Designing a nanobody against ribosomal protein uL6

The target is large ribosomal subunit protein uL6 from Dehalococcoides mccartyi.

Target sequence: MSRIGKMPIKVPLGIKVDINGNDVTVKGPKGTLSRSFRPEVTINREGDYLVVAPVGTDKATRAFFGLSRTLLDNMIVGVKDGFDKNLEIVGVGMRADKDGDKVVFKVGFSHSVTVAPPAGITLSVDGTTKVKVSGINKEDVGQMAAEIRSIRKPDHYMGKGIRYAGEYVRIKPGKAIGKGAK

Starting nanobody, numbered sequentially along the chain: EVKLVESGGGLVQPGGSLRLSCAASGFTVRKYDTGWYRQTPGKQRDLVADIIKEYITAYGDSVKGRFTISRDNTKNTVYLQMNSLKPEDTAVYYCARVDKVGDGKYYYWGQGTQVTVSS

This is the structural model for those sequences.
């Protein structure tokens, strides 16, 4: 048996895991997630750990093994602690405002943009410039954050727009106004 | 071939309602950014309403609260419900699919449908 080379996943106290073949359901304080995993892997419980193992040695099976292990770990973390993705709004007069479960973005267009979170996602706003996307499904949190950022990606002229917290945005040197006018 | 066909335009009195339909073919509306735009003579096409998947909507400031964009994925159709219509809403209304291309956008336009709001 390998020591930790298969990277076992600890099942924390308070997390329930049900494994039926490749169908895994994970329940914790933040909610419940279910997923059907690829047949190229096996998933078994060994004491307080979940062990993901590949069924073969080919490149495709190794890729599915790595992905499956990560997805399962994300399910555990998600139902225990949840996931957050933080966004920042940069630009004078640009803001986000909560409207019930929705967030209204004013980011320099002649119109506002409203985001209604899907089931399992919560949006929160700190002040007017910091937006947090929260949920138990890491993929859904990441996708929602990416869609919000795409409402107005940061420009390279003044850095205005919506960015991930801590995202580097290169500002082009020199004059930005009037260049490349159409 | 991507094709968008608008219908439901017409003449209506102020305060009235219309429902525009945009029948799409050559793509699935669920997977793409689709919206409504309008144009008066001598002016640019302005955003009226846009829907990106089911989670993100945008409305022009002058129509917010009066117009609602929606879609029916089984009919592959995008709708614009227009309530409390005003004479300033008179325009040709276009359905468009909007693709992001690099830092810009590419539009697939329909042929447009006339909406006239007049006493």
């Amino acid at each position: 048996m390998s020591r930790i080379g298969k990277m076992p996943i600890k099942v924390p106290l308070g997390i329930k895991v049900d494994i039926n073949g490749n169908d895994v359901t994970v329940k914790g304080p933040k909610g419940t997630l279910s997923r059907s995993f690829r047949p190229e892997v096996t998933i078994n419980r060994e004491g307080d750990y979940l062990v993901v193992a590949p069924v073969g040695t080919d490149k495709a099976t190794r890729a599915f093994f790595g992905l499956s292990r990560t997805l399962l770990d994300n399910m555990i973390v998600g139902v225990k602690d949840g996931f957050d993705k933080n966004l920042e709004i940069v630009g004078v007069g640009m803001r986000a405002d909560k409207d019930g479960d929705k967030v209204v973005f004013k980011v320099g267009f002649s119109h506002s943009v409203t985001v209604a979170p899907p089931a399992g996602i919560t949006l929160s706003v700190d002040g007017t410039t910091k937006v947090k996307v929260s949920g138990i499904n890491k993929e859904d949190v990441g996708q929602m954050a990416a869609e919000i950022r795409s409402i107005r990606k940061p420009d390279h002229y003044m850095g205005k727009g919506i960015r991930y917290a801590g995202e580097y945005v290169r500002i082009k040197p020199g004059k930005a106004i009037g260049k490349g006018a159409k | 071939e991507v094709k968008l066909v608008e219908s439901g335009g017409g003449l209506v009195q102020p305060g009235g309602s219309l429902r525009l339909s945009c029948a799409a073919s050559g793509f699935t509306v669920r997977k793409y950014d689709t919206g409504w735009y309008r144009q008066t003579p001598g002016k640019q096409r302005d955003l009226v309403a846009d829907i990106i998947k089911e989670y993100i909507t945008a409305y022009g400031d002058s129509v917010k609260g009066r117009f609602t964009i929606s879609r029916d994925n089984t009919k592959n159709t995008v709708y614009l419900q227009m309530n409390s219509l005003k004479p300033e809403d008179t325009a040709v209304y276009y359905c468009a699919r909007v693709d992001k291309v690099g830092d810009g956008k590419y539009y697939y336009w329909g042929q447009g449908t006339q909406v006239t709001v007049s006493s």

All structures and outcomes are computed rather than measured, with each effect judged by comparing predicted interfaces.

Q: With the starting nanobody as the template, what does K100T/V101I in CDR3 do?

A: The pair is predicted to be deleterious. In the template, K100 hydrogen bonds to the backbone of target S150, while V101 has no stable contact. The variant cannot be placed reliably, so loss of the lysine's bond is only a possible explanation.

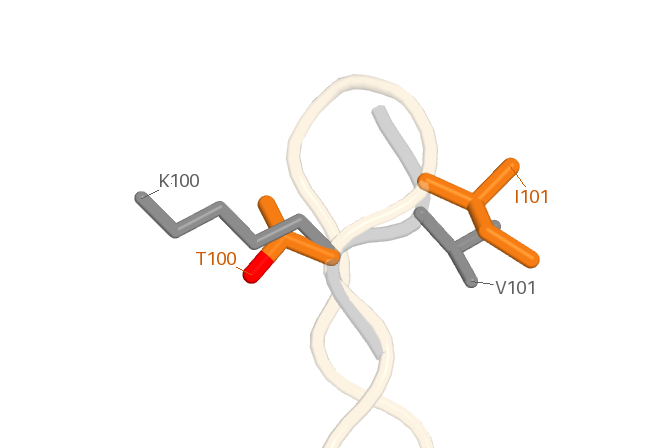
K100T/V101I with the old binder laid onto the new pose, old side chains gray and new ones orange; target residues, otherwise blue, are too distant to be drawn. Here and below, any dashes link polar atoms that lie close in one sampled model; the text counts only contacts that most of the models share.

Q: How does K100T fare within E54K/K100T/G104E?

A: This trial is also computed to be unfavorable. Neither E54 in CDR2 nor G104 in CDR3 holds a steady target contact in the template. The lysine that reaches target S150 is again removed, but the new pose is too uncertain to show which replacement matters.

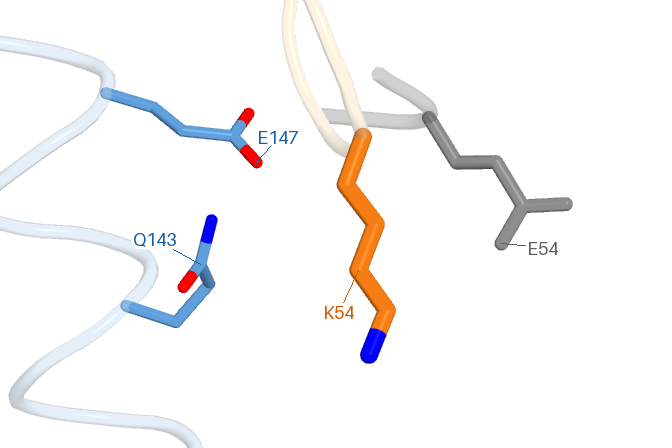
E54K with target Q143 and E147, the old binder laid onto the new pose.

Q: What happens with T57N/Y59L in CDR2?

A: A large benefit is predicted, and this variant becomes the template. N57 keeps the backbone hydrogen bond to target T114. Where Y59 only grazed target H111 and S112, L59 forms a backbone bond with S112. Binder D61 now bonds backbone to backbone with target S110 and rests against S110 and H111, while the bonds from binder K64 to target S112 and binder K100 to target S150 disappear. Longer backbone pairing along the target's strand plausibly explains the gain, though neither replacement can be credited alone.

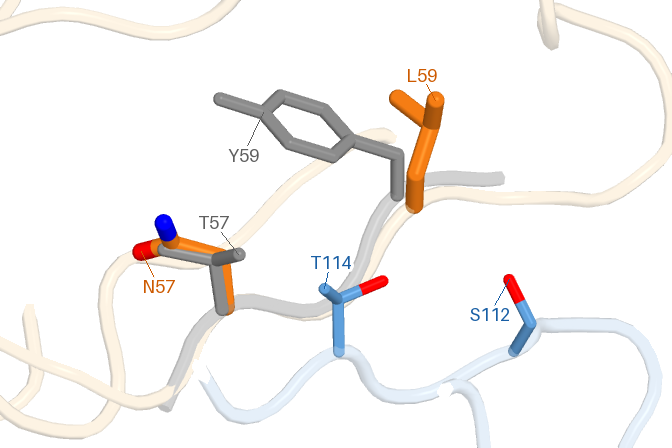
T57N/Y59L with target S112 and T114.

Q: How does the new template respond to K53S/N57H/L59Y?

A: The combination is predicted to be neutral and is not kept. K53 packed against target E147 and formed a salt bridge with it, whereas S53 offers a hydrogen bond. H57 and Y59 preserve the backbone bonds to target T114 and S112. Binder D61 loses its contacts with target S110 and H111, but binder I56 gains hydrophobic packing against target I151, which may offset the losses.

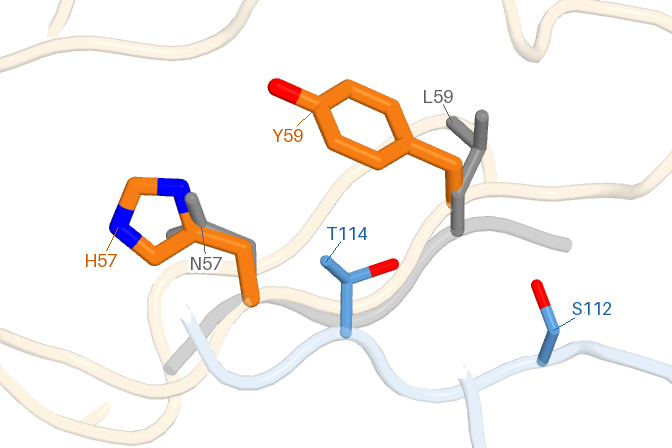
N57H/L59Y with target S112 and T114.

Q: What is the effect of Y55R/K100S?

A: It is computed to be strongly unfavorable. Y55 in CDR2 makes a backbone bond to target A116 and lies against target P118, while K100 only brushes target S150. Aromatic rings stack well on proline, and a flexible, charged arginine may be a poor substitute. No trustworthy pose emerges to check this, and K100S could contribute.

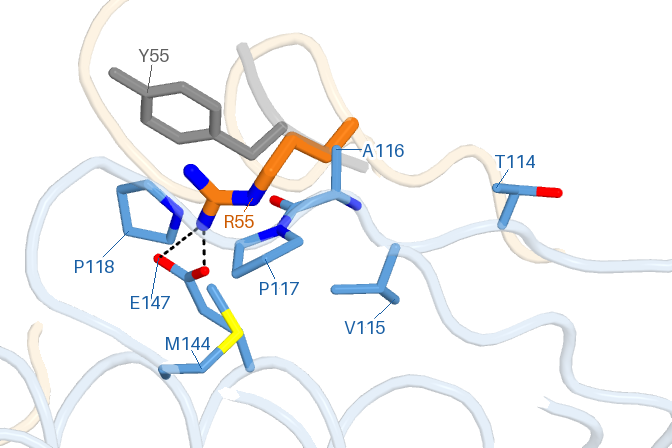
Y55R with target T114, V115, A116, P117, P118, M144 and E147.

Q: What about N57T/L59Y/K100T?

A: The prediction is strongly deleterious. These replacements restore the starting CDR2 residues opposite target T114 and S112 and shorten the side chain near target S150. The binder's placement becomes uncertain, and undoing the earlier CDR2 gain probably accounts for some of the loss.

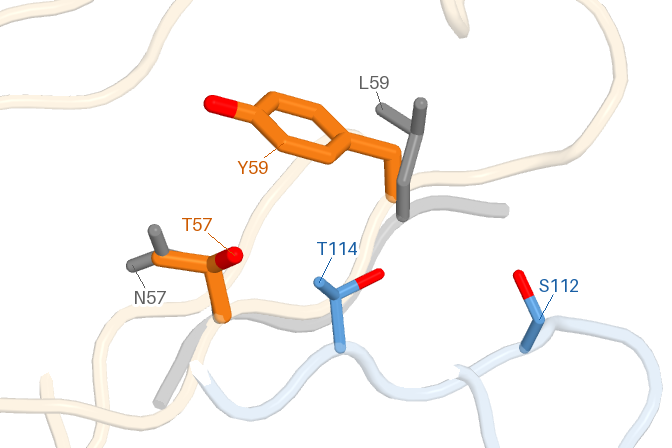
N57T/L59Y with target S112 and T114.

Q: And N57T/K100T, with L59 left in place?

A: This too is computed to be strongly unfavorable. T57 retains the backbone bond to target T114, and T100 gives up only a faint contact with target S150. Such small contact changes do not explain so large a loss.

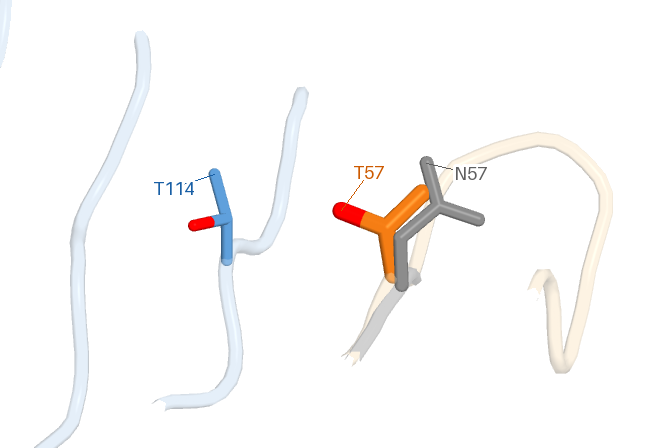
N57T with target T114.

Q: What does L59Y/K100T do, with N57 left in place?

A: It is predicted to be deleterious, though less severely. Y59 still bonds to the backbone of target S112, but binder D61 lets go of target S110 and H111, and T100 has no lasting contact. Binder I52, I56 and K64 gain packing against target V113, I151 and V104, respectively. Tyrosine at 59 may shift the binder away from the S110 loop, with the added packing insufficient to compensate here.

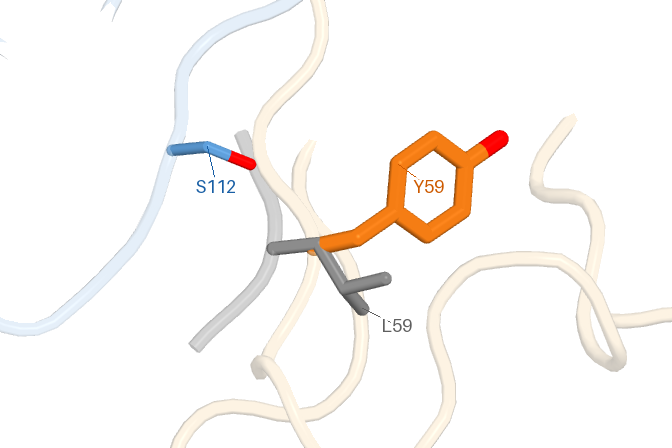
L59Y with target S112.

Q: How does Y55M/K100W fare?

A: A strongly unfavorable effect is computed. Methionine is hydrophobic but lacks the flat ring that Y55 sets against target P118, and tryptophan adds bulk where K100 skimmed target S150. Either could be responsible, and there is no dependable pose to distinguish them.

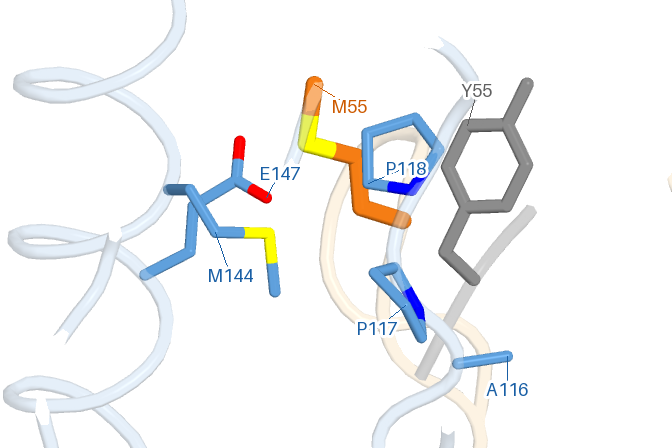
Y55M with target A116, P117, P118, M144 and E147.

Q: What follows from I52L/N57L in CDR2?

A: The pair is predicted to be highly deleterious. In the template, I52 lightly touches target V113 and N57 pairs with the backbone of target T114. Leucine could make the same backbone bond, so altered side-chain shape or CDR2 conformation may be at fault, but the variant's contacts remain uncertain.

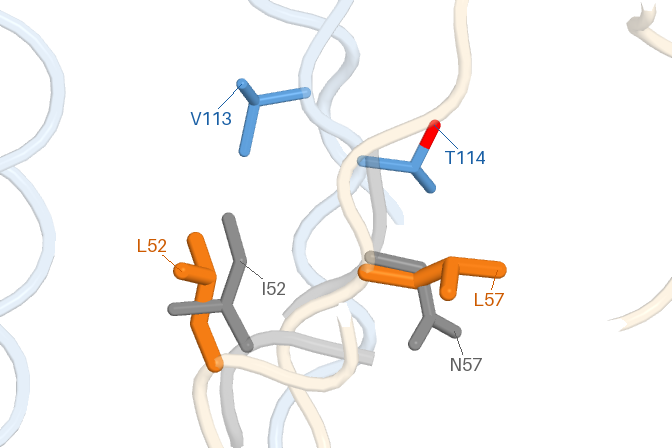
I52L/N57L with target V113 and T114.

Q: What is the result of T28I/L59Y/K100T?

A: This trial is computed to be strongly unfavorable. The contacts change as they did with L59Y/K100T, including the separation of binder D61 from target S110 and H111. The deeper loss points to T28I in CDR1, yet neither residue at 28 steadily touches the target, so the contacts offer no reason.

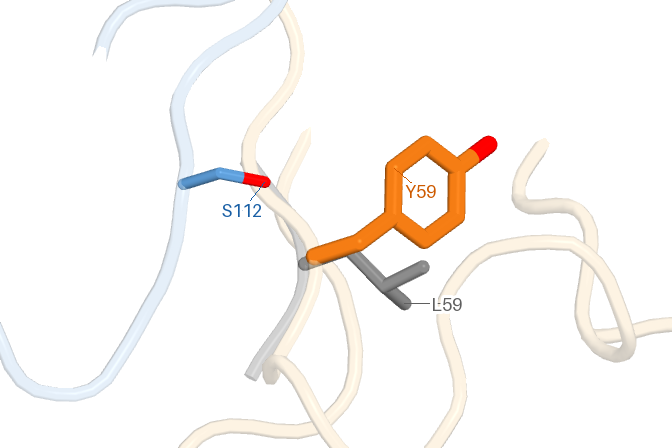
L59Y with target S112.

Q: How does the template take K53R/L59Q?

A: A large deleterious effect is predicted. Arginine keeps the charge that K53 brings to target E147, but its broader tip may fit differently. Glutamine puts a polar side chain where L59 pairs with target S112. With the binder's position unresolved, neither can be singled out.

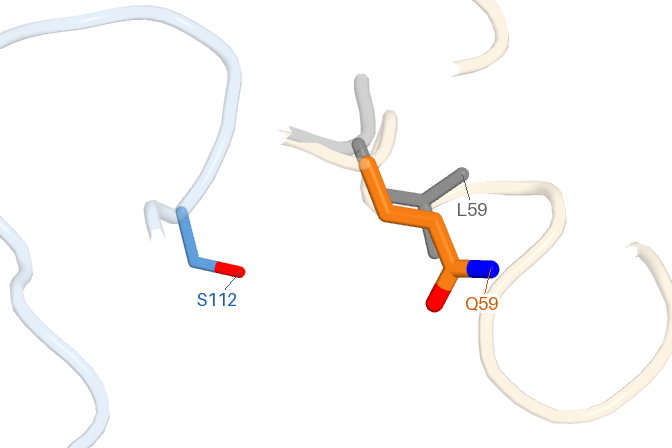
L59Q with target S112.

Q: What does Y32H/G104T do?

A: It is computed to be slightly favorable, and the variant becomes the template. Binder positions 32 in CDR1 and 104 in CDR3 have no steady target contact before or after, so the small gain is presumably indirect.

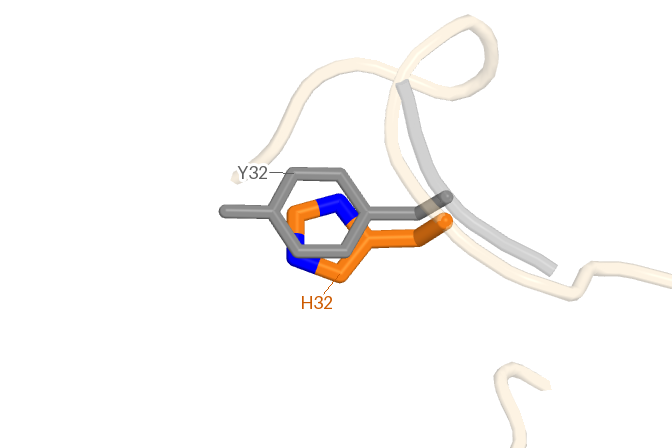
Y32H, with no target residue close enough to be drawn.

Q: On this template, what comes of K31D/N57T/T104E?

A: The set is predicted to be beneficial, and all three replacements are carried forward. T57 keeps the backbone bond to target T114, while D31 and E104, like their predecessors, make no stable contact. Threonine suits extended strands, and added negative charge might suit a target rich in lysine and arginine. Both ideas are tentative, especially since N57T also appeared in strongly unfavorable trials.

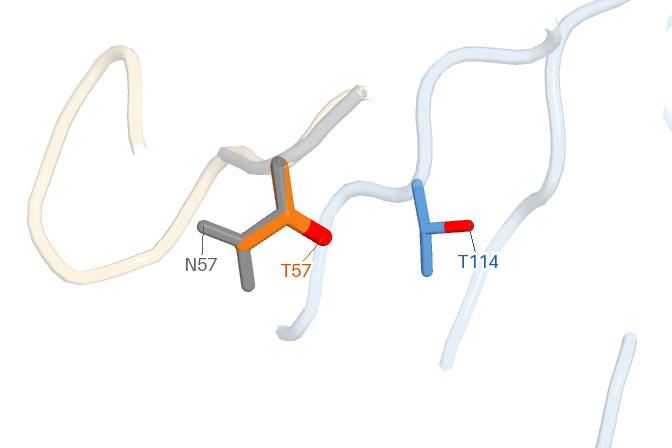
N57T with target T114.

Q: What happens with K53N/T57N/E104T?

A: The outcome is computed to be strongly unfavorable. K53, which lies against target E147, becomes shorter and uncharged, while position 57 opposite target T114 and the noncontacting position 104 revert to their previous residues. No reliable arrangement of the complex results.

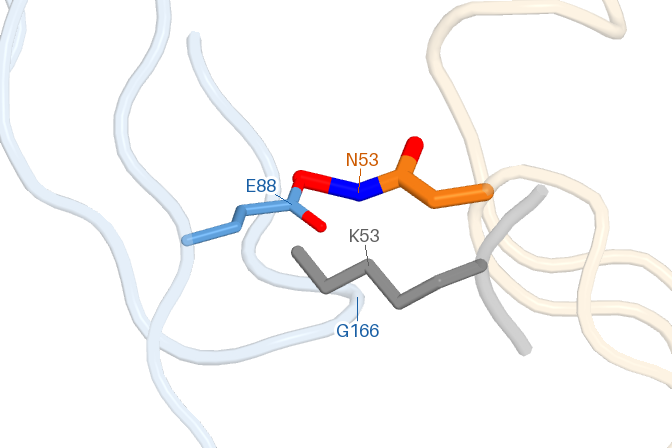
K53N with target E88 and G166, the old binder laid onto the new pose.

Q: And K53N/T57N, with E104 retained?

A: Again the prediction is strongly deleterious, so the loss does not require E104T. The pose is still uncertain. Because N57 paired with target T114 in earlier templates, removing the lysine beside target E147 is the likelier cause, although K53N is never tried alone.

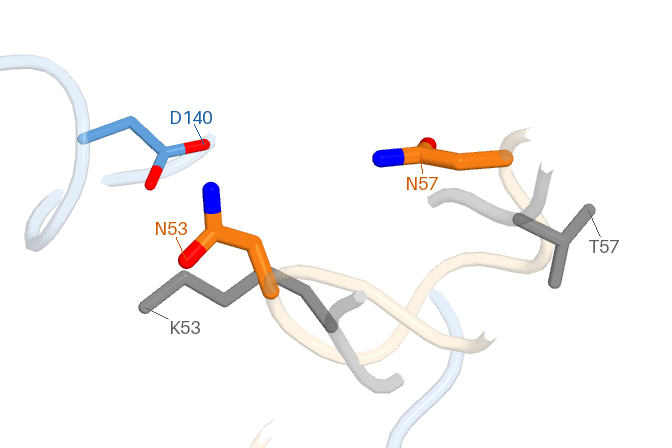
K53N/T57N with target D140, the old binder laid onto the new pose.

The best design overall carries K31D/Y32H/Y59L/G104E, with position 57 back at threonine. It is predicted to be far more favorable than the start, and its interface is modelled with confidence.

Final sequence: EVKLVESGGGLVQPGGSLRLSCAASGFTVRDHDTGWYRQTPGKQRDLVADIIKEYITALGDSVKGRFTISRDNTKNTVYLQMNSLKPEDTAVYYCARVDKVGDEKYYYWGQGTQVTVSS

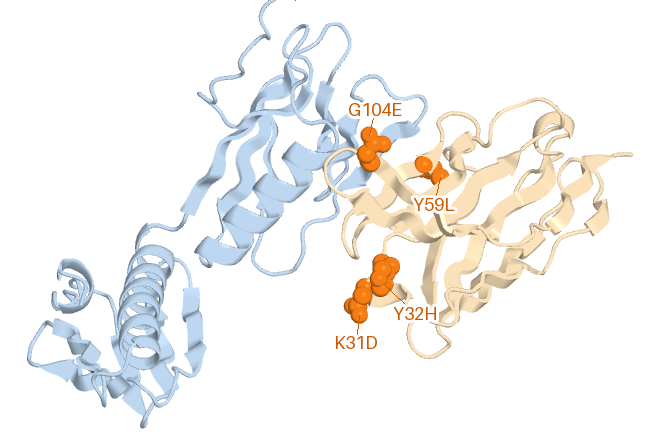
The whole final complex, with the target pale blue, the binder pale orange and side chains that differ from the start as orange spheres.

The predictions favor a binder that pairs its backbone along the target from S110 to A116: binder Y55 with A116, T57 with T114, L59 with S112 and D61 with S110. Leucine is preferred at 59, as the placed tyrosine variants lack the D61 contacts. Position 57 accommodates polar threonine, asparagine or histidine, depending on the accompanying replacements.

Around this pairing, the favored design sets an aromatic Y55 against target P118, hydrophobic I56 against target V115 and E147, framework L47 against target H111, and a long, positive K53 beside target E147, although serine at 53 is tolerated in one combination. Acidic residues at binder positions 31 and 104 accompany a gain without steady contact.

The predictions discourage combinations that remove the ring at binder position 55, put arginine or asparagine at 53, glutamine at 59 or isoleucine at 28, or place leucines at 52 and 57. They also favor keeping K100, since every trial replacing it loses ground despite its marginal contact in later templates. Because the replacements come in groups, these cautions apply most firmly to the combinations tried.